Designing a minibinder for Bifidobacterium serine acetyltransferase

The target is a serine acetyltransferase from Bifidobacterium, possibly just one domain of it. Its site combines a short, largely hydrophobic helix, an exposed strand and the neighbouring loops.

Target sequence: MVELLFCKLLLNCDISVKAEIGQGLTIYHPYGIFVNSDAKIGRDFTCRAYTTIGNKGTYDERDGCPTIGDGVNVGVGAKIIGPITVGSNCSIGANAVVTHSFADGNILVGIPAKAI

Starting minibinder, 71 residues: GPDFRNQRLVFRYEGQRVHLRIRERDGDIHLIFDVDGFRFKIVASHEEAEAIFRRLNELLKAAGEYPLRFR

The two are predicted to dock like this:
Amino acid sequence: MVELLFCKLLLNCDISVKAEIGQGLTIYHPYGIFVNSDAKIGRDFTCRAYTTIGNKGTYDERDGCPTIGDGVNVGVGAKIIGPITVGSNCSIGANAVVTHSFADGNILVGIPAKAI
Amino acid sequence: GPDFRNQRLVFRYEGQRVHLRIRERDGDIHLIFDVDGFRFKIVASHEEAEAIFRRLNELLKAAGEYPLRFR
Repeated sequence: MVELLFCKLLLNCDISVKAEIGQGLTIYHPYGIFVNSDAKIGRDFTCRAYTTIGNKGTYDERDGCPTIGDGVNVGVGAKIIGPITVGSNCSIGANAVVTHSFADGNILVGIPAKAI
Repeated sequence: GPDFRNQRLVFRYEGQRVHLRIRERDGDIHLIFDVDGFRFKIVASHEEAEAIFRRLNELLKAAGEYPLRFR
């Protein structure tokens, strides 16, 4: 939490200090990155510019934030939205919109994202 | 501008020990942070890294610390 505050203050990104993020976070080109306070992200997460990890914004009982496993690599501009689980070691393509859950080790691309 | 090749800086911020290693790899600058054992890395262009370093010194000044200098 305090460590995320330092990261947030250092960068022009909105990474919530209340988010649970494991060690080994890598940020490529830290612009326009948003991570909601209820997100849970494992170790060795990699993200890039314009990544969003958050809820749908409906704030009803069906809304919520993602749980993301270890070693997930997120392409530029990707969105991971809603009360879903993205398994460990998934790769998420640039500008992909992930709104469904996926098991470990998938390559996710497109809008809406699908495993390939 | 600053020489980002193979720098190592150690300082305190808000009571935490910060270890910063700076390396140039594949045309980008890797800013490798360890804040009281919590590790994270920022990969940025040379220009982005300069801006981040300036911001870091702004934070240190606001906290009453001296600015960091390369060795």

The binder's fourth strand pairs with the target's strand around Ile27, while its sheet and helix cover the target's helix. All structures and binding outcomes here are computed, not measured. Each variant is compared with the baseline, the best design so far. Replacements are always in the binder, and the residues they touch are the target's.

1. Do phenylalanine 40 to leucine and isoleucine 52 to methionine improve predicted binding? Strand residue Phe40 rests against target Phe6, Cys7 and Leu25, and helix residue Ile52 against Leu11. Result: No, they are roughly neutral. Leu40 keeps Phe6 and Leu25, perhaps enough to compensate, while Met52 only grazes the target.

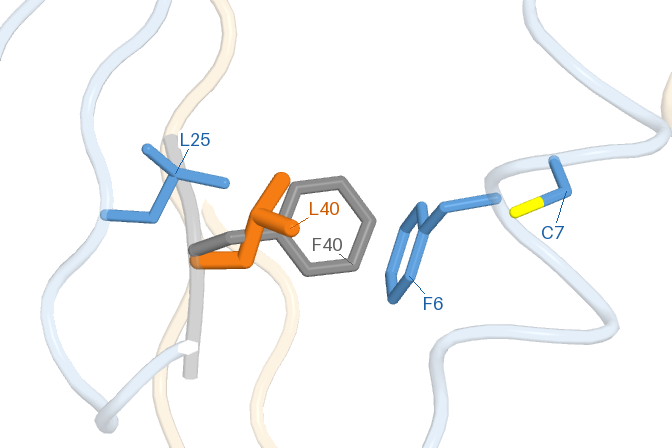
Phenylalanine 40 to leucine near Phe6, Cys7 and Leu25, with the old side chain gray, the new one orange and target residues blue. The close-ups each come from a single predicted structure, whose polar contacts are dashed; the description keeps to bonds found in a majority of the models.

2. Would I regret ordering isoleucine 52 to leucine with leucine 59 to alanine? Ile52 meets target Leu11, and Leu59, further along the helix, meets Leu9 and Leu10. Result: Not really; predicted binding holds. Leu52 reaches Leu9 and Ala59 reaches Lys8, suggesting some room for rearrangement.

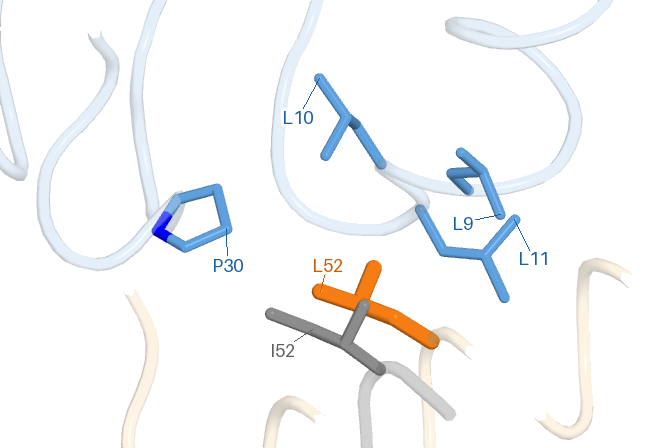
Isoleucine 52 to leucine near target Leu9, Leu10 and Leu11.

3. Are aspartate 28 to glutamate and leucine 31 to phenylalanine neutral? On the third strand, Asp28 brushes target His29, and Leu31 makes no lasting contact. Result: Yes, as modelled. The longer Glu28 hydrogen-bonds to His29 without evident benefit, and Phe31 finds no steady partner.

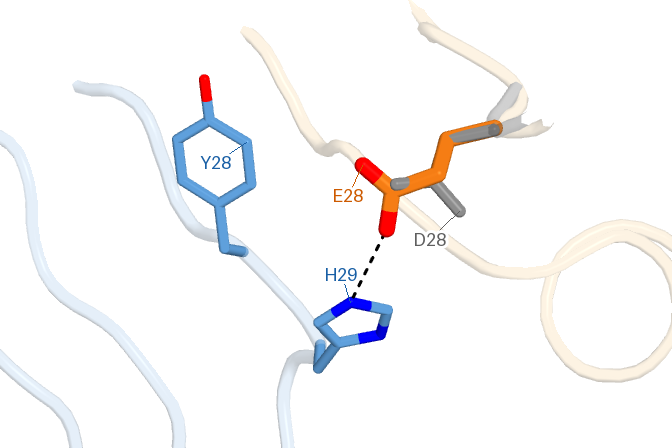
Aspartate 28 to glutamate near target Tyr28 and His29.

4. Should arginine 39 to glutamate with isoleucine 52 to tryptophan be avoided? Arg39 hydrogen-bonds to target Gln23 and pairs backbones with Gly24; Ile52 touches Leu11. Result: Yes, predicted binding drops. Glu39 loses the Gln23 bond and Trp52 settles against Leu9. The lost bond, new charge or added bulk could be responsible.

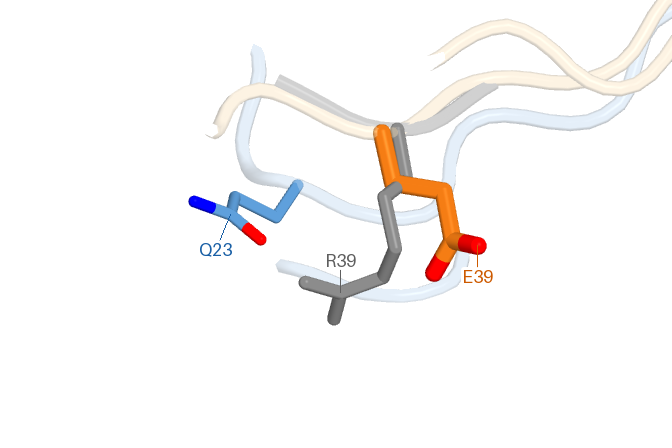
Arginine 39 to glutamate near target Gln23.

5. Good or bad for binding: alanine 44 to glycine with arginine 55 to leucine? Ala44 grazes target His29, while helix residue Arg55 touches Leu10 and hydrogen-bonds to Leu9's backbone. Result: Neither, by prediction. Gly44 remains marginal, and Leu55 trades the bond for possibly equivalent packing against Leu9 and Leu11.

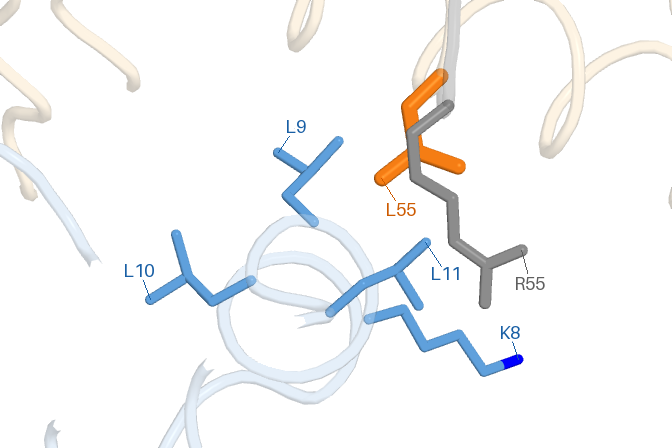
Arginine 55 to leucine near target Lys8 through Leu11.

6. Do phenylalanine 40 to glutamate and valine 43 to glutamate improve binding? Phe40 covers target Phe6, Cys7 and Leu25; Val43 touches Tyr28 and pairs backbones with Ile27 and His29. Result: No, predicted binding is far worse. Glu43 keeps its pairing and adds a bond to Tyr28, but Glu40 sits among hydrophobic residues near target Glu3, which probably repels it.

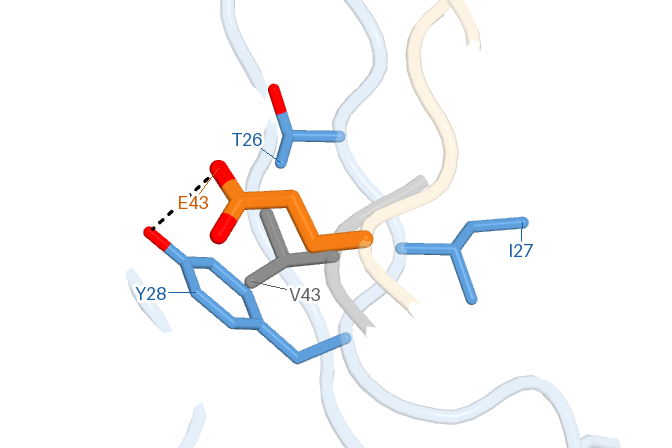
Valine 43 to glutamate near target Thr26, Ile27 and Tyr28.

7. Would I regret phenylalanine 38 to tyrosine with isoleucine 52 to methionine? Phe38, early in the pairing strand, touches target Glu3, Gly22 and Gln23; Ile52 touches Leu11. Result: Not really; expected binding is about unchanged. Tyr38 adds hydrogen bonds to the backbone of Ile21 and Gly22, perhaps merely replacing water, and Met52 again makes little contact.

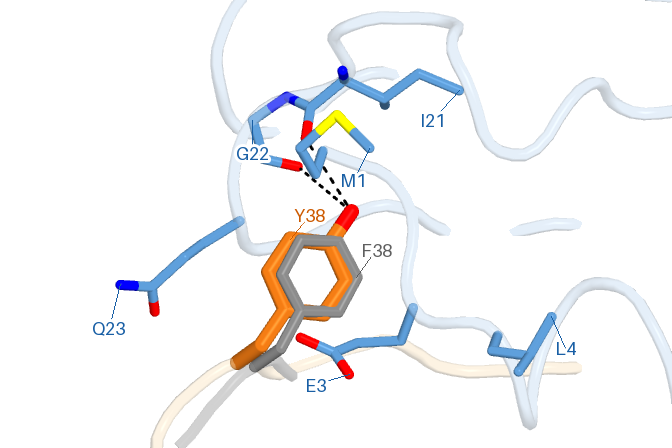
Phenylalanine 38 to tyrosine near target Glu3, Ile21, Gly22 and Gln23.

8. Are valine 18 to phenylalanine and lysine 41 to methionine neutral? Val18, on the second strand, brushes target Phe6. Lys41 lies against Thr26 and pairs backbones with Leu25 and Ile27. Result: No, they are predicted to be detrimental. Phe18 packs against Phe6 and Met41 keeps lysine's contacts, so the contacts leave the decline unexplained.

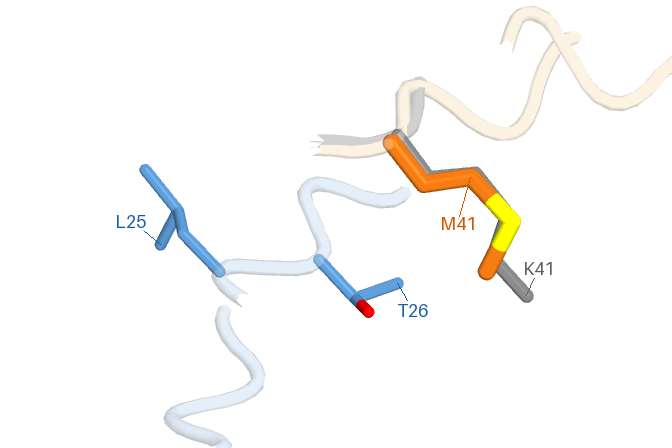
Lysine 41 to methionine near target Leu25 and Thr26.

9. Should arginine 39 to alanine with leucine 56 to glutamine be avoided? Arg39 bonds to target Gln23 and Gly24, and helix residue Leu56 covers Phe6 and Leu10. Result: Yes, predicted binding falls sharply. Ala39 still bonds to both partners through its backbone, while Gln56 packs only against Leu9. A polar amide on this greasy patch is the likelier cost.

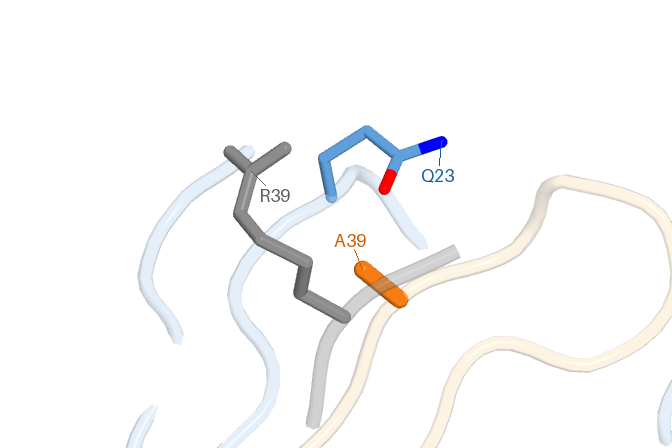
Arginine 39 to alanine near target Gln23.

10. Good or bad: aspartate 28 to glutamate with phenylalanine 40 to arginine? Asp28 grazes target His29, and Phe40 contacts Phe6, Cys7 and Leu25. Result: Good; predicted binding improves, and both enter the baseline. Glu28 bonds to His29. Arg40 retains Phe6 and Leu25, forms a salt bridge with Glu3 and hydrogen-bonds to the backbone of Ile21 and Gly22. Its long stem and charged tip seem to suit this mixed pocket. Glu28 brought no gain in variant 3, which hints that arginine matters more.

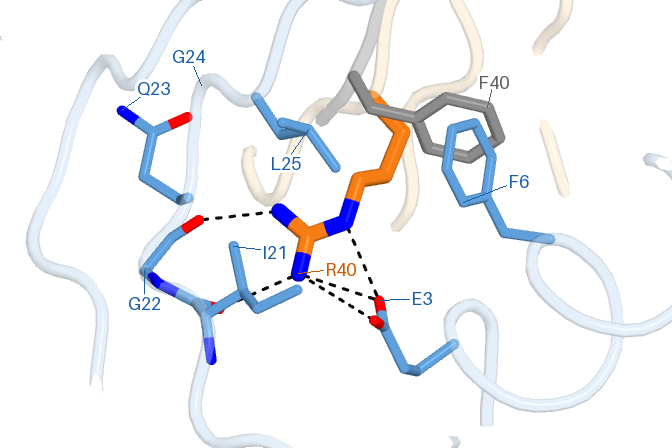
Phenylalanine 40 to arginine near target Glu3, Phe6, Ile21, Gly22 and Leu25.

11. Do glutamate 28 to leucine and arginine 40 to phenylalanine improve binding? Glu28 bonds to target His29, and Arg40 links Glu3 with the Ile21–Gly22 backbone. Result: No, modelled binding worsens. The binder shifts, Leu28 barely reaches His29, and Phe40 packs against Cys7 and Leu25. Losing the polar links at both positions is the likely reason.

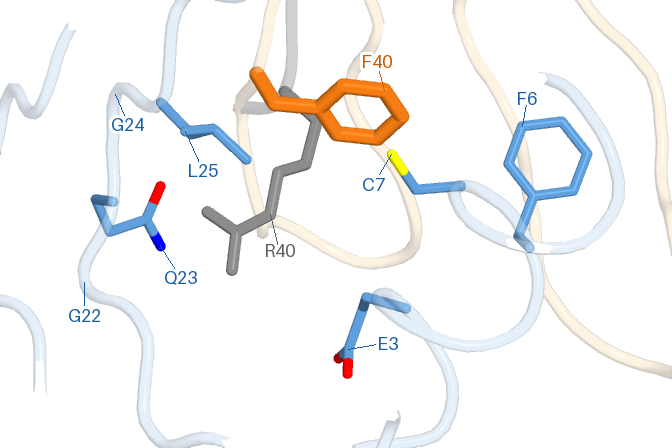
Arginine 40 to phenylalanine near target Glu3, Phe6, Cys7 and Leu25.

12. Would I regret lysine 41 to methionine with valine 43 to glutamate? Both positions pair with the target backbone, their side chains touching Thr26 and Tyr28 respectively. Result: Probably; predicted binding gets worse. Those contacts survive, but binder Glu28 loses its bond to target His29. Each replacement has appeared in an earlier setback, though neither is tested alone.

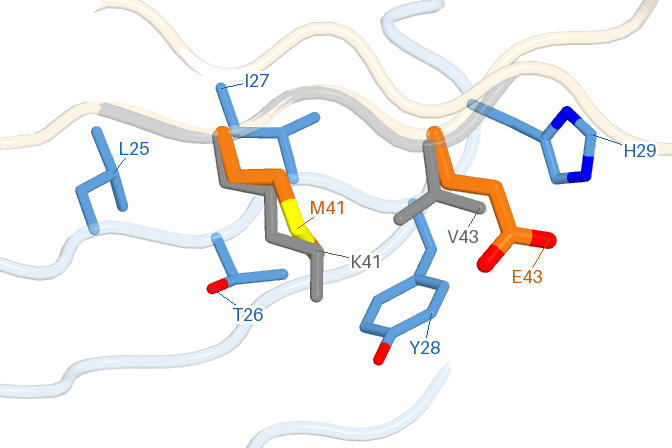
Valine 43 to glutamate and lysine 41 to methionine along target Leu25 through His29.

13. Are arginine 5 to lysine and phenylalanine 38 to isoleucine neutral? Loop residue Arg5 has no steady contact, and Phe38 now touches target Val2, Gly22 and Gln23. Result: No, they are predicted to be beneficial, and both join the baseline. Lys5 also lacks a partner, while Ile38 and binder Val35 pack against target Glu3. A branched, strand-favoring residue may fit better here, but the contacts do not settle the cause.

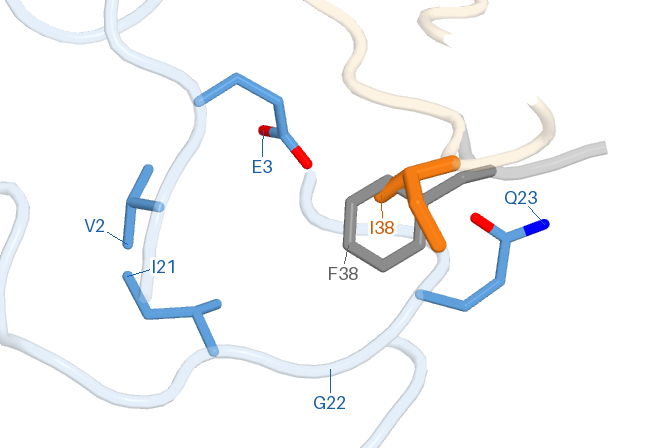
Phenylalanine 38 to isoleucine near target Val2, Glu3, Gly22 and Gln23.

14. Should valine 10 to alanine with glutamate 14 to leucine be avoided? Strand residue Val10 makes no lasting contact, and loop residue Glu14 skims target Leu4. Result: Not necessarily; the prediction is neutral. Neither new residue engages further, so both positions seem peripheral.

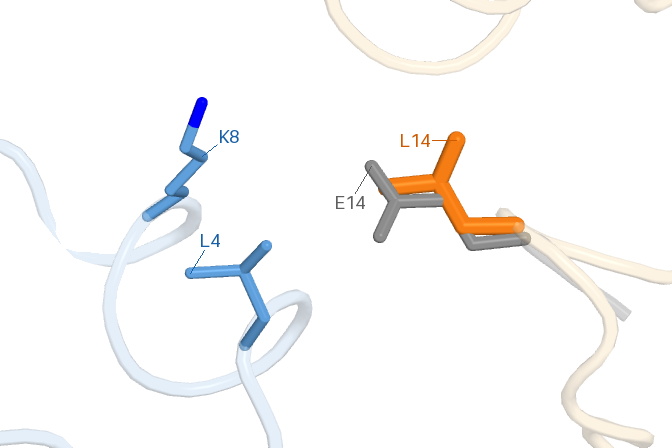
Glutamate 14 to leucine near target Leu4 and Lys8.

15. Good or bad: arginine 39 to valine with isoleucine 52 to tyrosine? Arg39 now bonds to target Gln23 and Gly24 through its backbone, and Ile52 touches Leu9. Result: Neither, as computed. Val39 keeps those bonds, adds one to Leu25 and packs against Gln23. Tyr52 covers Leu9, Leu10 and Pro30. Contacts lost elsewhere may offset these additions.

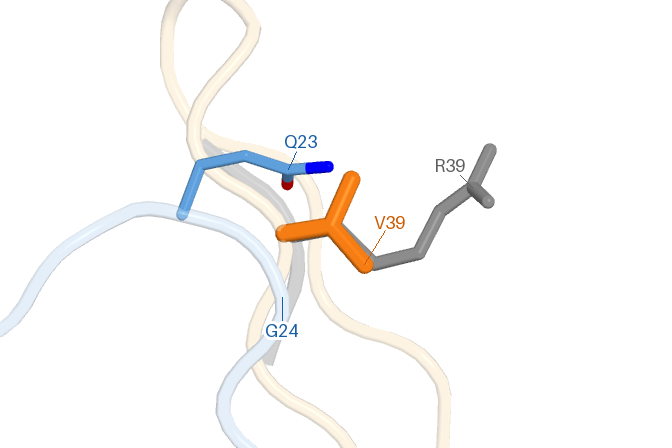
Arginine 39 to valine near target Gln23 and Gly24.

16. Do glutamate 48 to tryptophan and leucine 56 to phenylalanine improve binding? In the binder helix, Glu48 bonds to target His29 and touches Tyr31, while Leu56 meets Leu9. Result: No, predicted binding weakens. Trp48 touches Asn12, Pro30 and Tyr31, and Phe56 touches Leu5 and Leu9. The extra packing may not repay the lost His29 bond.

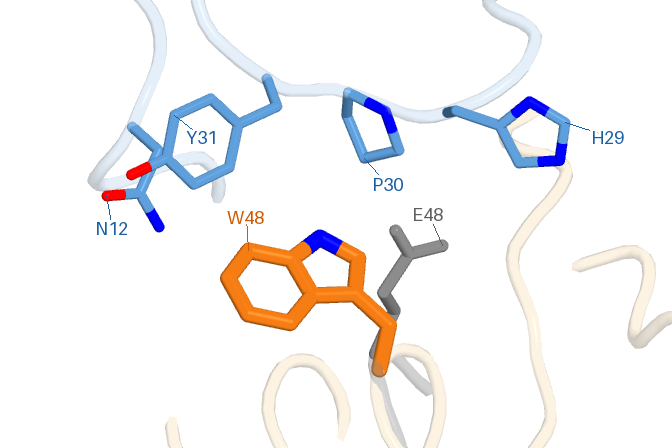
Glutamate 48 to tryptophan near target Asn12, His29, Pro30 and Tyr31.

17. Would I regret valine 18 to alanine with leucine 59 to alanine? Val18 now rests against target Leu5, and Leu59 against Lys8 and Leu9. Result: Probably; expected binding declines. Ala18 loses contact and Ala59 only grazes the target. Since variant 2 tolerated Ala59, position 18 is the stronger suspect, although the baseline differs.

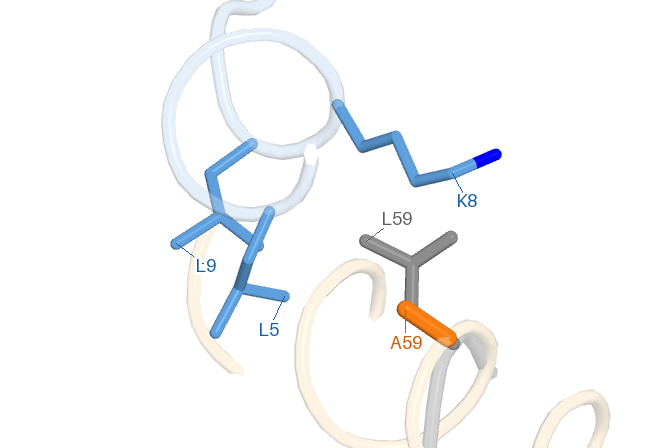
Leucine 59 to alanine near target Leu5, Lys8 and Leu9.

18. Are phenylalanine 33 to glutamine and isoleucine 52 to glutamate neutral? Phe33, on the third strand, and Ile52 both pack against target Leu9. Result: No, they are predicted to be detrimental. Gln33 touches Phe6 instead, Glu52 makes only faint contacts, and binder Leu56 and Leu59 also lose Leu9. Polar side chains probably disrupt this hydrophobic cluster.

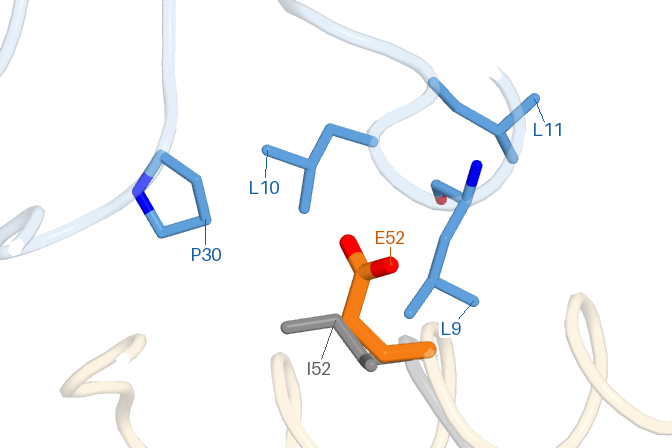
Isoleucine 52 to glutamate near target Leu9, Leu10, Leu11 and Pro30.

The best design is variant 13, carrying Lys5, Glu28, Ile38 and Arg40. Its modelled interface is confident, and its predicted binding is far better than the starting design's.

Final sequence: GPDFKNQRLVFRYEGQRVHLRIRERDGEIHLIFDVDGIRRKIVASHEEAEAIFRRLNELLKAAGEYPLRFR

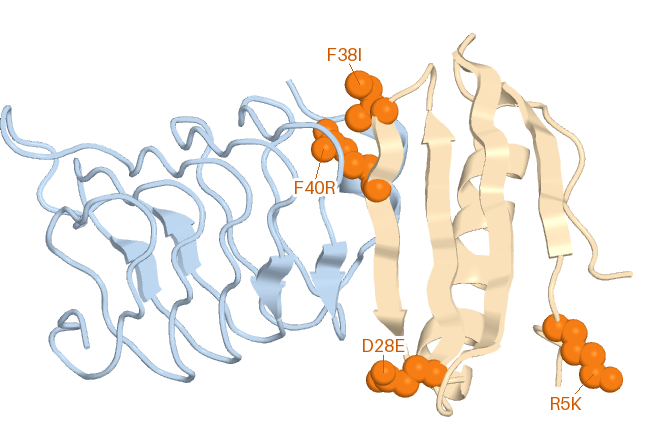
The final complex, with the target pale blue, the binder pale orange and side chains that differ from the start shown as orange spheres.

For this target, the predictions favor a binder strand, residues 39 to 43, paired with the target backbone from Gly24 to His29. They favor arginine at binder position 40, reaching target Glu3 and the Ile21–Gly22 backbone, with isoleucine at 38, lysine at 41 and valine at 43. Glutamates at binder positions 28 and 48 supply hydrogen bonds to target His29.

The target helix calls for hydrophobic cover: binder Phe11, Tyr13 and Val18 over Leu5, and Phe33, Ile52, Leu56 and Leu59 around Leu9. Position 52 tolerates several largely nonpolar side chains. Because the replacements come in pairs, the cautions are inferences: avoid negative charge near target Glu3, polar residues at binder positions 33, 52 and 56, resizing Val18, and trading the His29 bonds for hydrophobic bulk.